# Mutating a nanobody against a twin-arginine translocation pathway signal protein

The target is a Mycobacteriales protein annotated as a twin-arginine translocation pathway signal, possibly just one domain of it.

Target sequence: MAAAGTAYATVYRDDVATSAESAHDVVAAADDGTVALLSYSPKSLDADLAKGQSHLTGQFLTYYKEFTTKVVKPAATENNVETKAQVIRSAVSRLSADDAQVLSFVNQSTTSKTKPEPELTSSSVKISLQRVNGEWLISSFDPV

Starting nanobody, numbered sequentially along the chain: EVQLVESGGGLVQAGGSLRLSCVASGITLGLSGVAWYRQPPGNERDWVATIFLLEPFYADSVKGRFTVSRDNAKNTLYLQMNSLEPEDTATYYCWDGFNEIWGQGTLVTVSS

The two are predicted to dock like this:
Amino acid sequence: MAAAGTAYATVYRDDVATSAESAHDVVAAADDGTVALLSYSPKSLDADLAKGQSHLTGQFLTYYKEFTTKVVKPAATENNVETKAQVIRSAVSRLSADDAQVLSFVNQSTTSKTKPEPELTSSSVKISLQRVNGEWLISSFDPV
Amino acid sequence: EVQLVESGGGLVQAGGSLRLSCVASGITLGLSGVAWYRQPPGNERDWVATIFLLEPFYADSVKGRFTVSRDNAKNTLYLQMNSLEPEDTATYYCWDGFNEIWGQGTLVTVSS
């Protein structure tokens, strides 16, 4: 009786803690992070990349810092690359207390020196998140 | 275990084309760090092309001639190389920067 009630309360409270409120927070973090990662312009490039960085954790954060410094900044500046992203829809595909995955459908509009007309693209991505000090941060960004 | 395997290299005349493939096993190729590098004989490994967060990027030396792409269903990264020049002669490597894994390389030789 008591042992069964304790196990139920523990399992049930974990399920509730990972329920609609957590799912809403995870989706918001994934959406905000996705827009930040996939949006930048030459005029505000440093700020845009720093904003993207602020959404990341783990090895992905380390890789993002290195790659944006060595490749993205020079290329975007030289070719006037501007891209803006919008999350069309997203849904949690896995949720635990400290880990989550979100599937997102994303539109991007990109222009550059050689293609001044906006090029529109759509992508499906799987976003992995980790909870770090109460905050959901993106740990990987993968195609679907 | 976990590995990246390149293929498609070979001997080609200047002006010709080749398509390289890199198949990943044991991991899923991520959007955050898949790239092609090349090592010319007797030289250091040079960056060629990357897909970073859905966007392709190219070294100036290959821009307009090479195209990087991916097939997620086949877990494969491609490098289409057109208008090849003798200076493109190198061993081409696939790299996954997130998992910090290199492939074994595939040799491309472009003759005059």

All structures and outcomes here are computed predictions, and none comes from an experiment.

## F52→M

The nanobody's F52, in CDR2, rests against Y63, Y64, F67, T68 and V72 on a helical part of the target. What is the predicted effect of F52→M on binding? Negative, and strongly so.

The mutant has no reliable placement on the target. In this parent, the starting design, the flat ring may provide support that a flexible chain cannot.

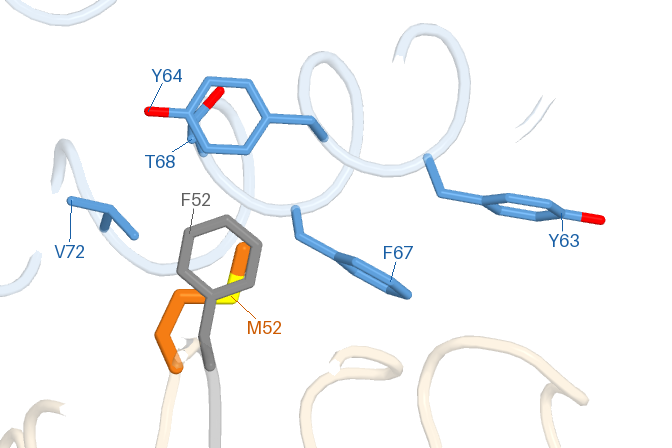
F52→M beside target Y63, Y64, F67, T68 and V72, with the old side chain gray, the new one orange and target residues blue. Throughout, dashed lines are the polar contacts of just the one model drawn; the text counts only contacts that most of the models share.

## F52→L

Leucine offers the same target patch a branched hydrocarbon instead of a ring. Does F52→L favour predicted binding or disfavour it? It disfavours it.

The docking is again uncertain, suggesting that hydrophobicity alone is not enough here.

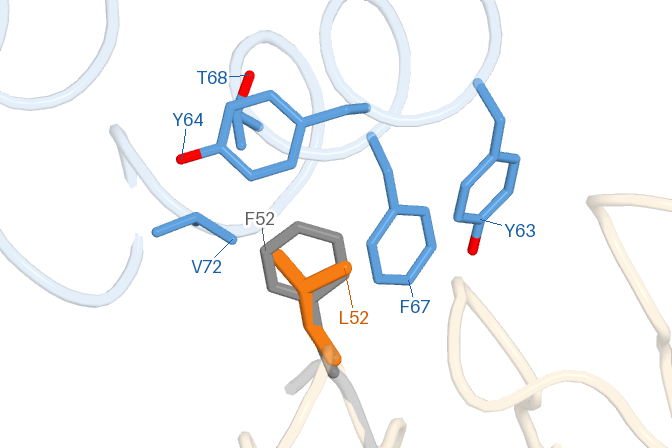
F52→L with target Y63, Y64, F67, T68 and V72.

## L53→H

CDR2's L53 nestles among target L37, F60, Y64 and F141. Is L53→H expected to weaken or strengthen binding? To weaken it.

No dependable complex emerges. Histidine's polar ring probably suits these oily surroundings poorly.

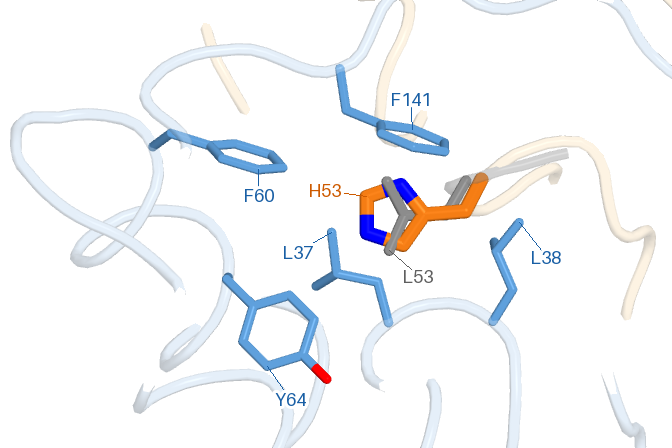
L53→H among target L37, L38, F60, Y64 and F141.

## S32→L

S32, in CDR1, lies against target F60 and Y63. Does S32→L undermine the parent's predicted binding? No, it keeps pace, and the parent stays.

Leucine meets F60 and Y64, while the nanobody's F52 loses Y63 and its L53 loses Y64. The extra bulk seems only to redistribute the packing.

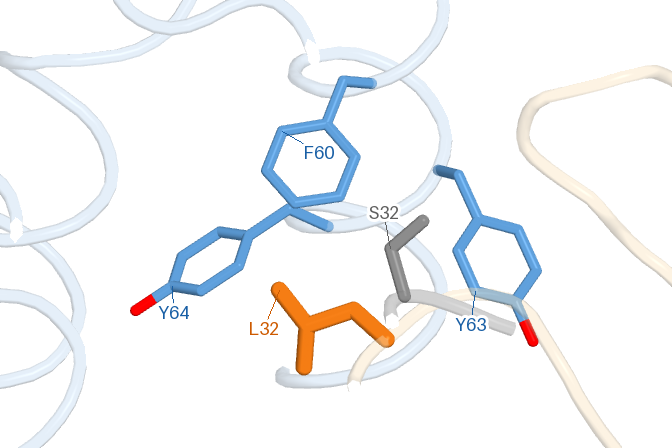
S32→L near target F60, Y63 and Y64.

## S32→K and F52→R

This mutant puts positive charges in place of S32, beside target F60 and Y63, and F52, on the patch around target F67. What effect is predicted for the pair? A strongly negative one.

The nanobody finds no convincing position. Burying charge against aromatic residues is probably costly, though the two mutations' shares cannot be separated.

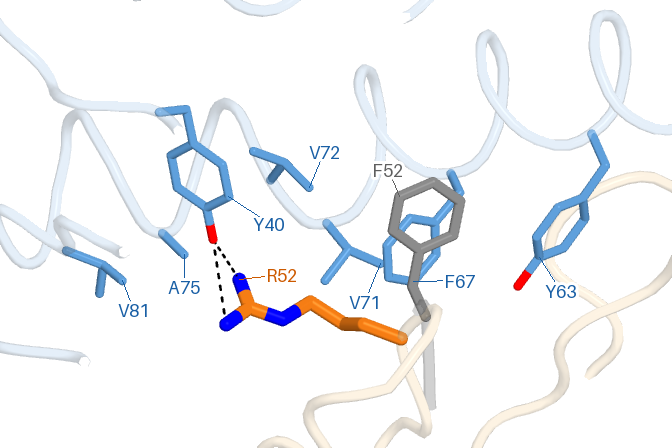
F52→R with target residues including Y63, F67, V71 and V72.

## S32→N

Asparagine replaces the serine next to target F60 and Y63 with a larger polar group. Does the prediction favour S32→N or disfavour it? Neither, it seems, so serine remains.

N32 only grazes F60, Y63 and D142, and the nanobody's W95 loses Y63. This parent appears to depend little on the side chain at 32.

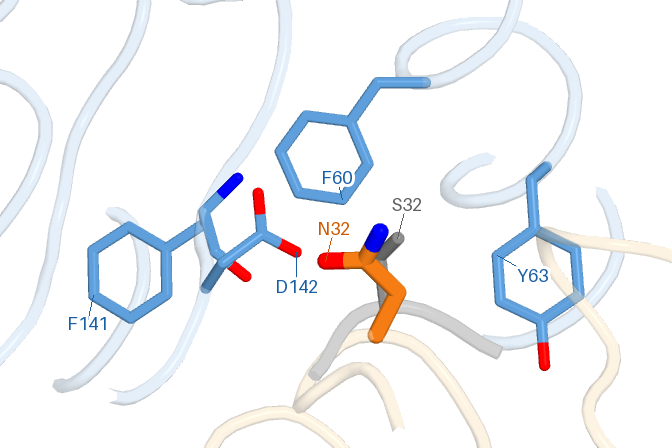
S32→N near target F60, Y63, F141 and D142.

## L54→Q

L54, in CDR2, touches target L38 in a helix and S123 in a strand. Does L54→Q weaken or strengthen modelled binding? It weakens it.

The binding arrangement becomes uncertain. A polar amide probably covers L38 less well than leucine does.

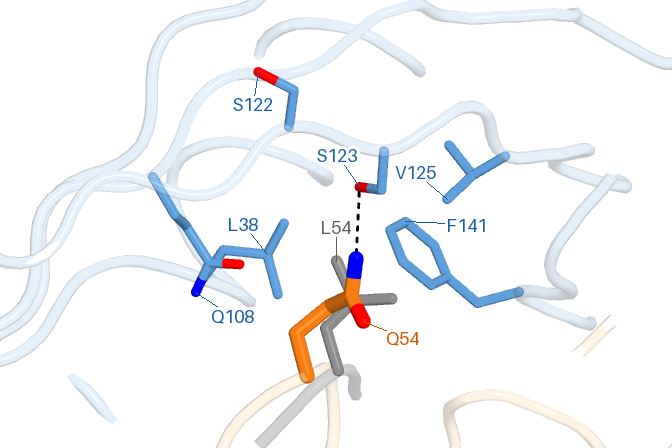
L54→Q with target residues including L38, S123, V125 and F141.

## G30→S and L31→G

In CDR1, G30 skims target F141, D142 and P143. L31 packs against that stretch and forms a backbone-to-backbone hydrogen bond with F141. Do G30→S and L31→G undermine the parent's predicted binding? No, they build on it, and this mutant becomes the parent.

S30 brushes D142, and G31's backbone hydrogen-bonds to it. The nanobody's L54 gains F141 and P143, although its S32 loses Y63 and its E55 loses a hydrogen bond to T110. The reshaped loop may make room for L54, but neither mutation can be credited alone.

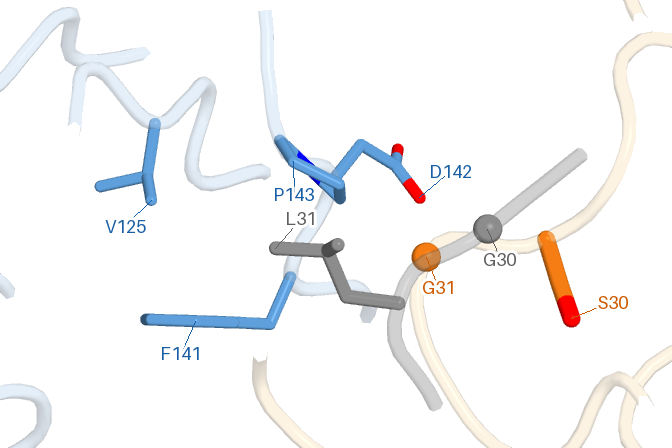
G30→S and L31→G beside target V125, F141, D142 and P143.

## L53→F

The nanobody's L53 still contacts target L37, F60, Y64 and F141. What, is the computed effect of L53→F on binding? Negative.

The ring keeps those partners and adds L38, and other contacts form, including E55's bond to target T110. However, the nanobody's F52 loses Y63, L54 loses F141 and F57 loses V72. The larger residue may push its neighbours out of place.

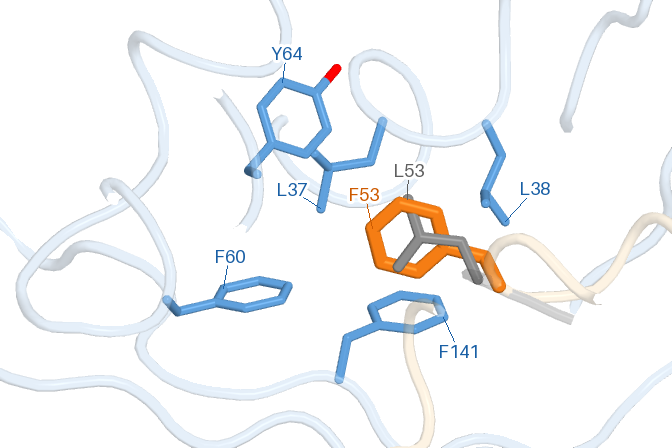
L53→F among target L37, L38, F60, Y64 and F141.

## F98→I

F98, in CDR3, leans on target Q59 and F60. Does F98→I favour or disfavour predicted binding? It favours it, and the mutation is carried forward.

Isoleucine keeps F60 and trades Q59 for Y63. A compact hydrophobic side chain may fit better beside these rings.

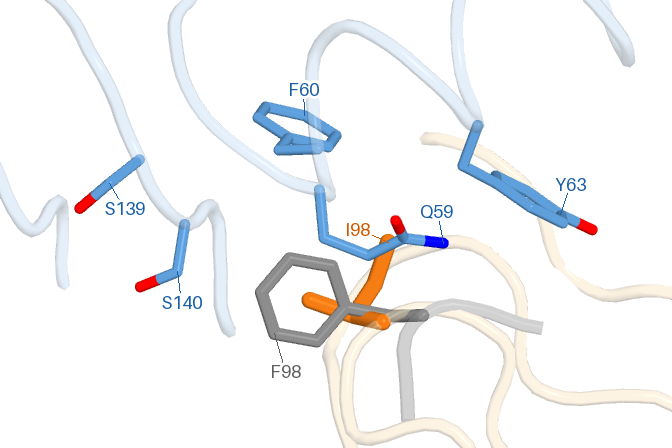
F98→I with target residues including Q59, F60 and Y63.

## F52→I

In the current parent, F52 still spans target Y63, Y64, F67, T68 and V72. Should F52→I weaken or strengthen binding, according to the prediction? It should weaken it.

I52 reaches only F67 and V72. The nanobody's T50 gains a hydrogen bond to Y63 and W95 gains F67, but L53 loses F60 and F57 loses F67. A short, branched side chain probably leaves too much of the patch uncovered.

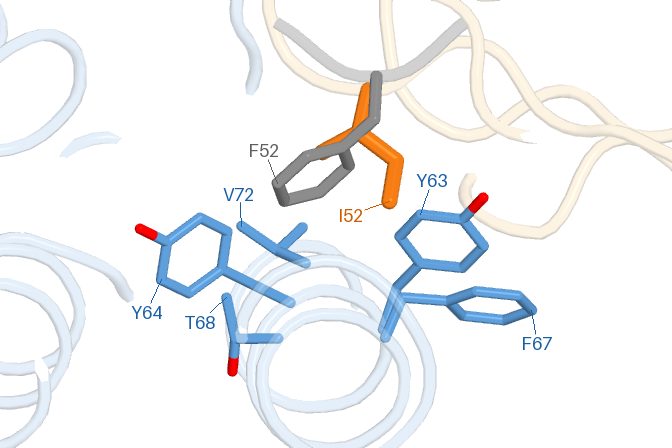
F52→I facing target Y63, Y64, F67, T68 and V72.

## F52→M

Methionine now replaces F52 on that target patch in a parent carrying S30, G31 and I98. Does F52→M undermine this parent's modelled binding? No, it improves on it greatly, giving a new parent.

M52 holds Y63, F67, T68 and V72. The nanobody's T50 hydrogen-bonds to Y63, S32 gains F141 and W47 gains K70, while L53 loses F60 and F57 loses F67. Methionine may allow a rearrangement like isoleucine's while keeping more reach. The same mutation fared far worse in the starting design, so its benefit apparently depends on the intervening CDR1 or CDR3 changes.

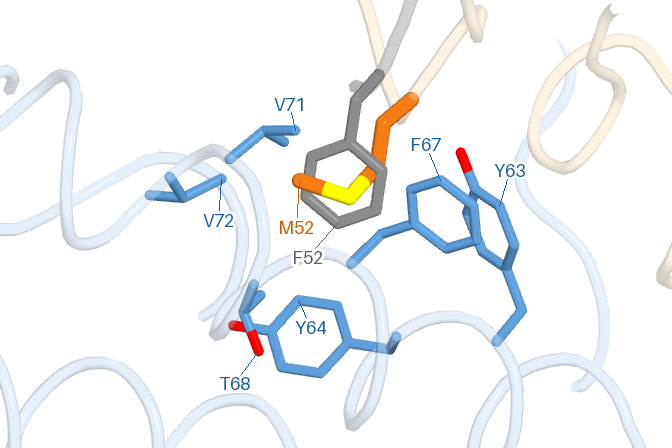
F52→M facing target Y63, Y64, F67, T68, V71 and V72.

## S30→R

The nanobody's S30 makes only glancing contact with target D142. What does the prediction make of S30→R? The effect on binding is strongly negative.

Arginine forms a salt bridge with D142 but sits near the target's positive K126, and the nanobody's D60 approaches the similarly negative E78. Its T50 and I51 lose their hydrogen bonds to Y63, and W47 loses K70. Repulsion and lost contacts likely outweigh the salt bridge.

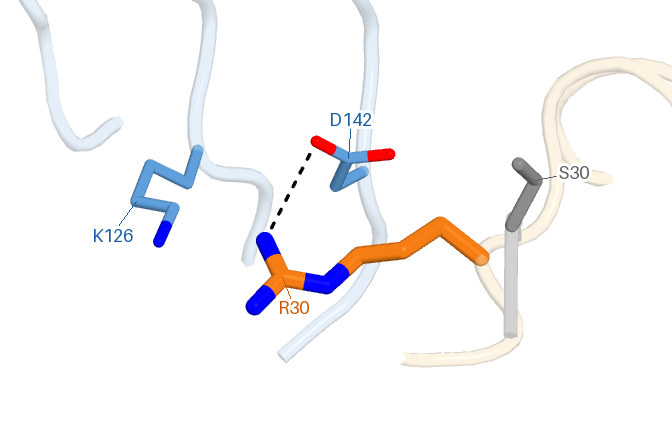
S30→R near target K126 and D142, with the old binder laid onto the new pose.

## S32→Q

The nanobody's S32 now packs against target F141, and their backbones share a hydrogen bond. Is S32→Q predicted to favour binding or disfavour it? To disfavour it heavily.

Glutamine touches F60 and F141 and bonds to F141's backbone, but the backbone-to-backbone link disappears. Despite gains elsewhere, the nanobody's W47 loses F67 and K70, and T50 loses its bond to Y63. Larger residues were tolerated at 32 in the starting design, but this arrangement seems less accommodating.

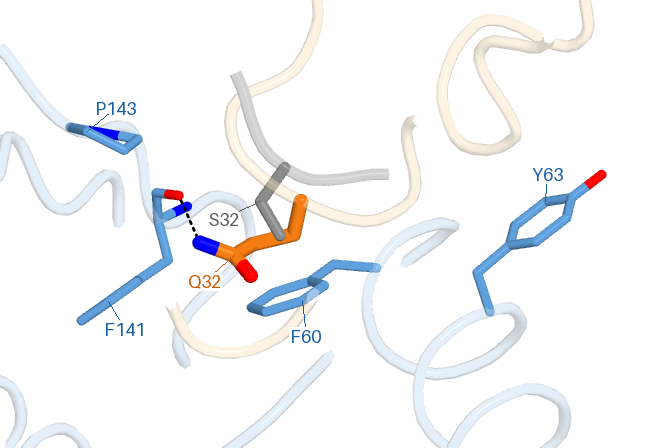
S32→Q near target F60, Y63, F141 and P143.

## L53→V and I98→H

The nanobody's L53 now sits against target L37, L38 and F141, and its I98 against F60. Do L53→V and I98→H weaken or strengthen predicted binding? They weaken it sharply.

The complex cannot be modelled with confidence. Valine may fall short of its partners and histidine may be too polar, but either or both could be responsible.

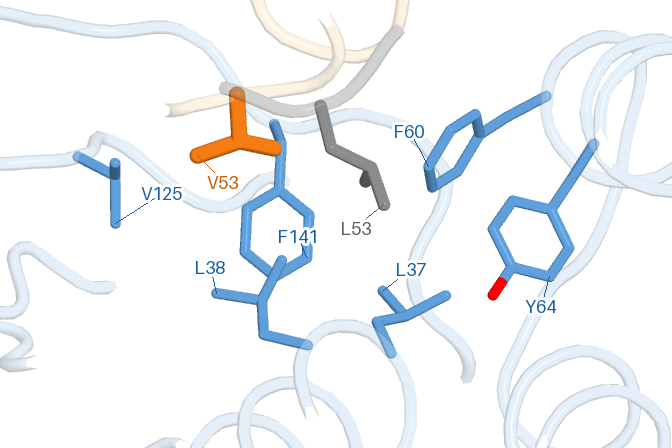
L53→V with target residues including L37, L38, F60 and F141.

## T50→W

T50, in CDR2, hydrogen-bonds to target Y63 and touches F67. Does T50→W undermine the parent's expected binding? Yes, severely.

Tryptophan spreads over Y63, E66, F67 and V71 but gives up the hydrogen bond. The nanobody's W47 loses F67 and K70, and S32 swaps its packing on F141 for new hydrogen bonds. The bulky ring probably crowds W47 away from the helix.

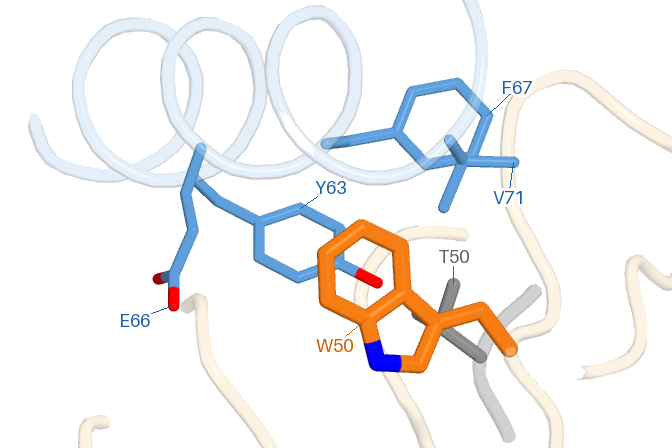
T50→W against target Y63, E66, F67 and V71.

## What this target wants from a binder

The best design carries G30→S, L31→G, F52→M and F98→I. It is predicted to bind far better than the start, with a confidently modelled interface.

Final sequence: EVQLVESGGGLVQAGGSLRLSCVASGITLSGSGVAWYRQPPGNERDWVATIMLLEPFYADSVKGRFTVSRDNAKNTLYLQMNSLEPEDTATYYCWDGINEIWGQGTLVTVSS

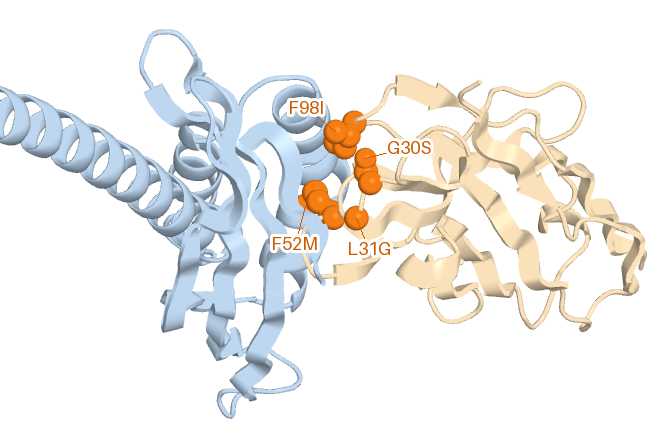
The whole final complex, with the target pale blue, the nanobody pale orange and side chains that differ from the start as orange spheres.

The predictions favour well-fitted hydrophobic cover over the target's helical face from F60 to V72. The nanobody's W47, M52, F57, W95 and I98 provide it, with methionine preferred at 52 only in the later parent. A small polar T50 and the backbone of I51 hydrogen-bond to target Y63, while the nanobody's E100 bonds to Q59.

They also favour leucines at nanobody positions 53 and 54, against target L37, L38, F141 and P143. Small residues at 30 to 32 accompany backbone hydrogen bonds from CDR1 to target F141 and D142.

They disfavour polar or charged replacements at 52 to 54, leucine or isoleucine at 52, arginine at 30 near target K126, and extra bulk at 50, at 53 or, in the final arrangement, at 32. A new contact appears to be worth little if it costs neighbouring residues their fit.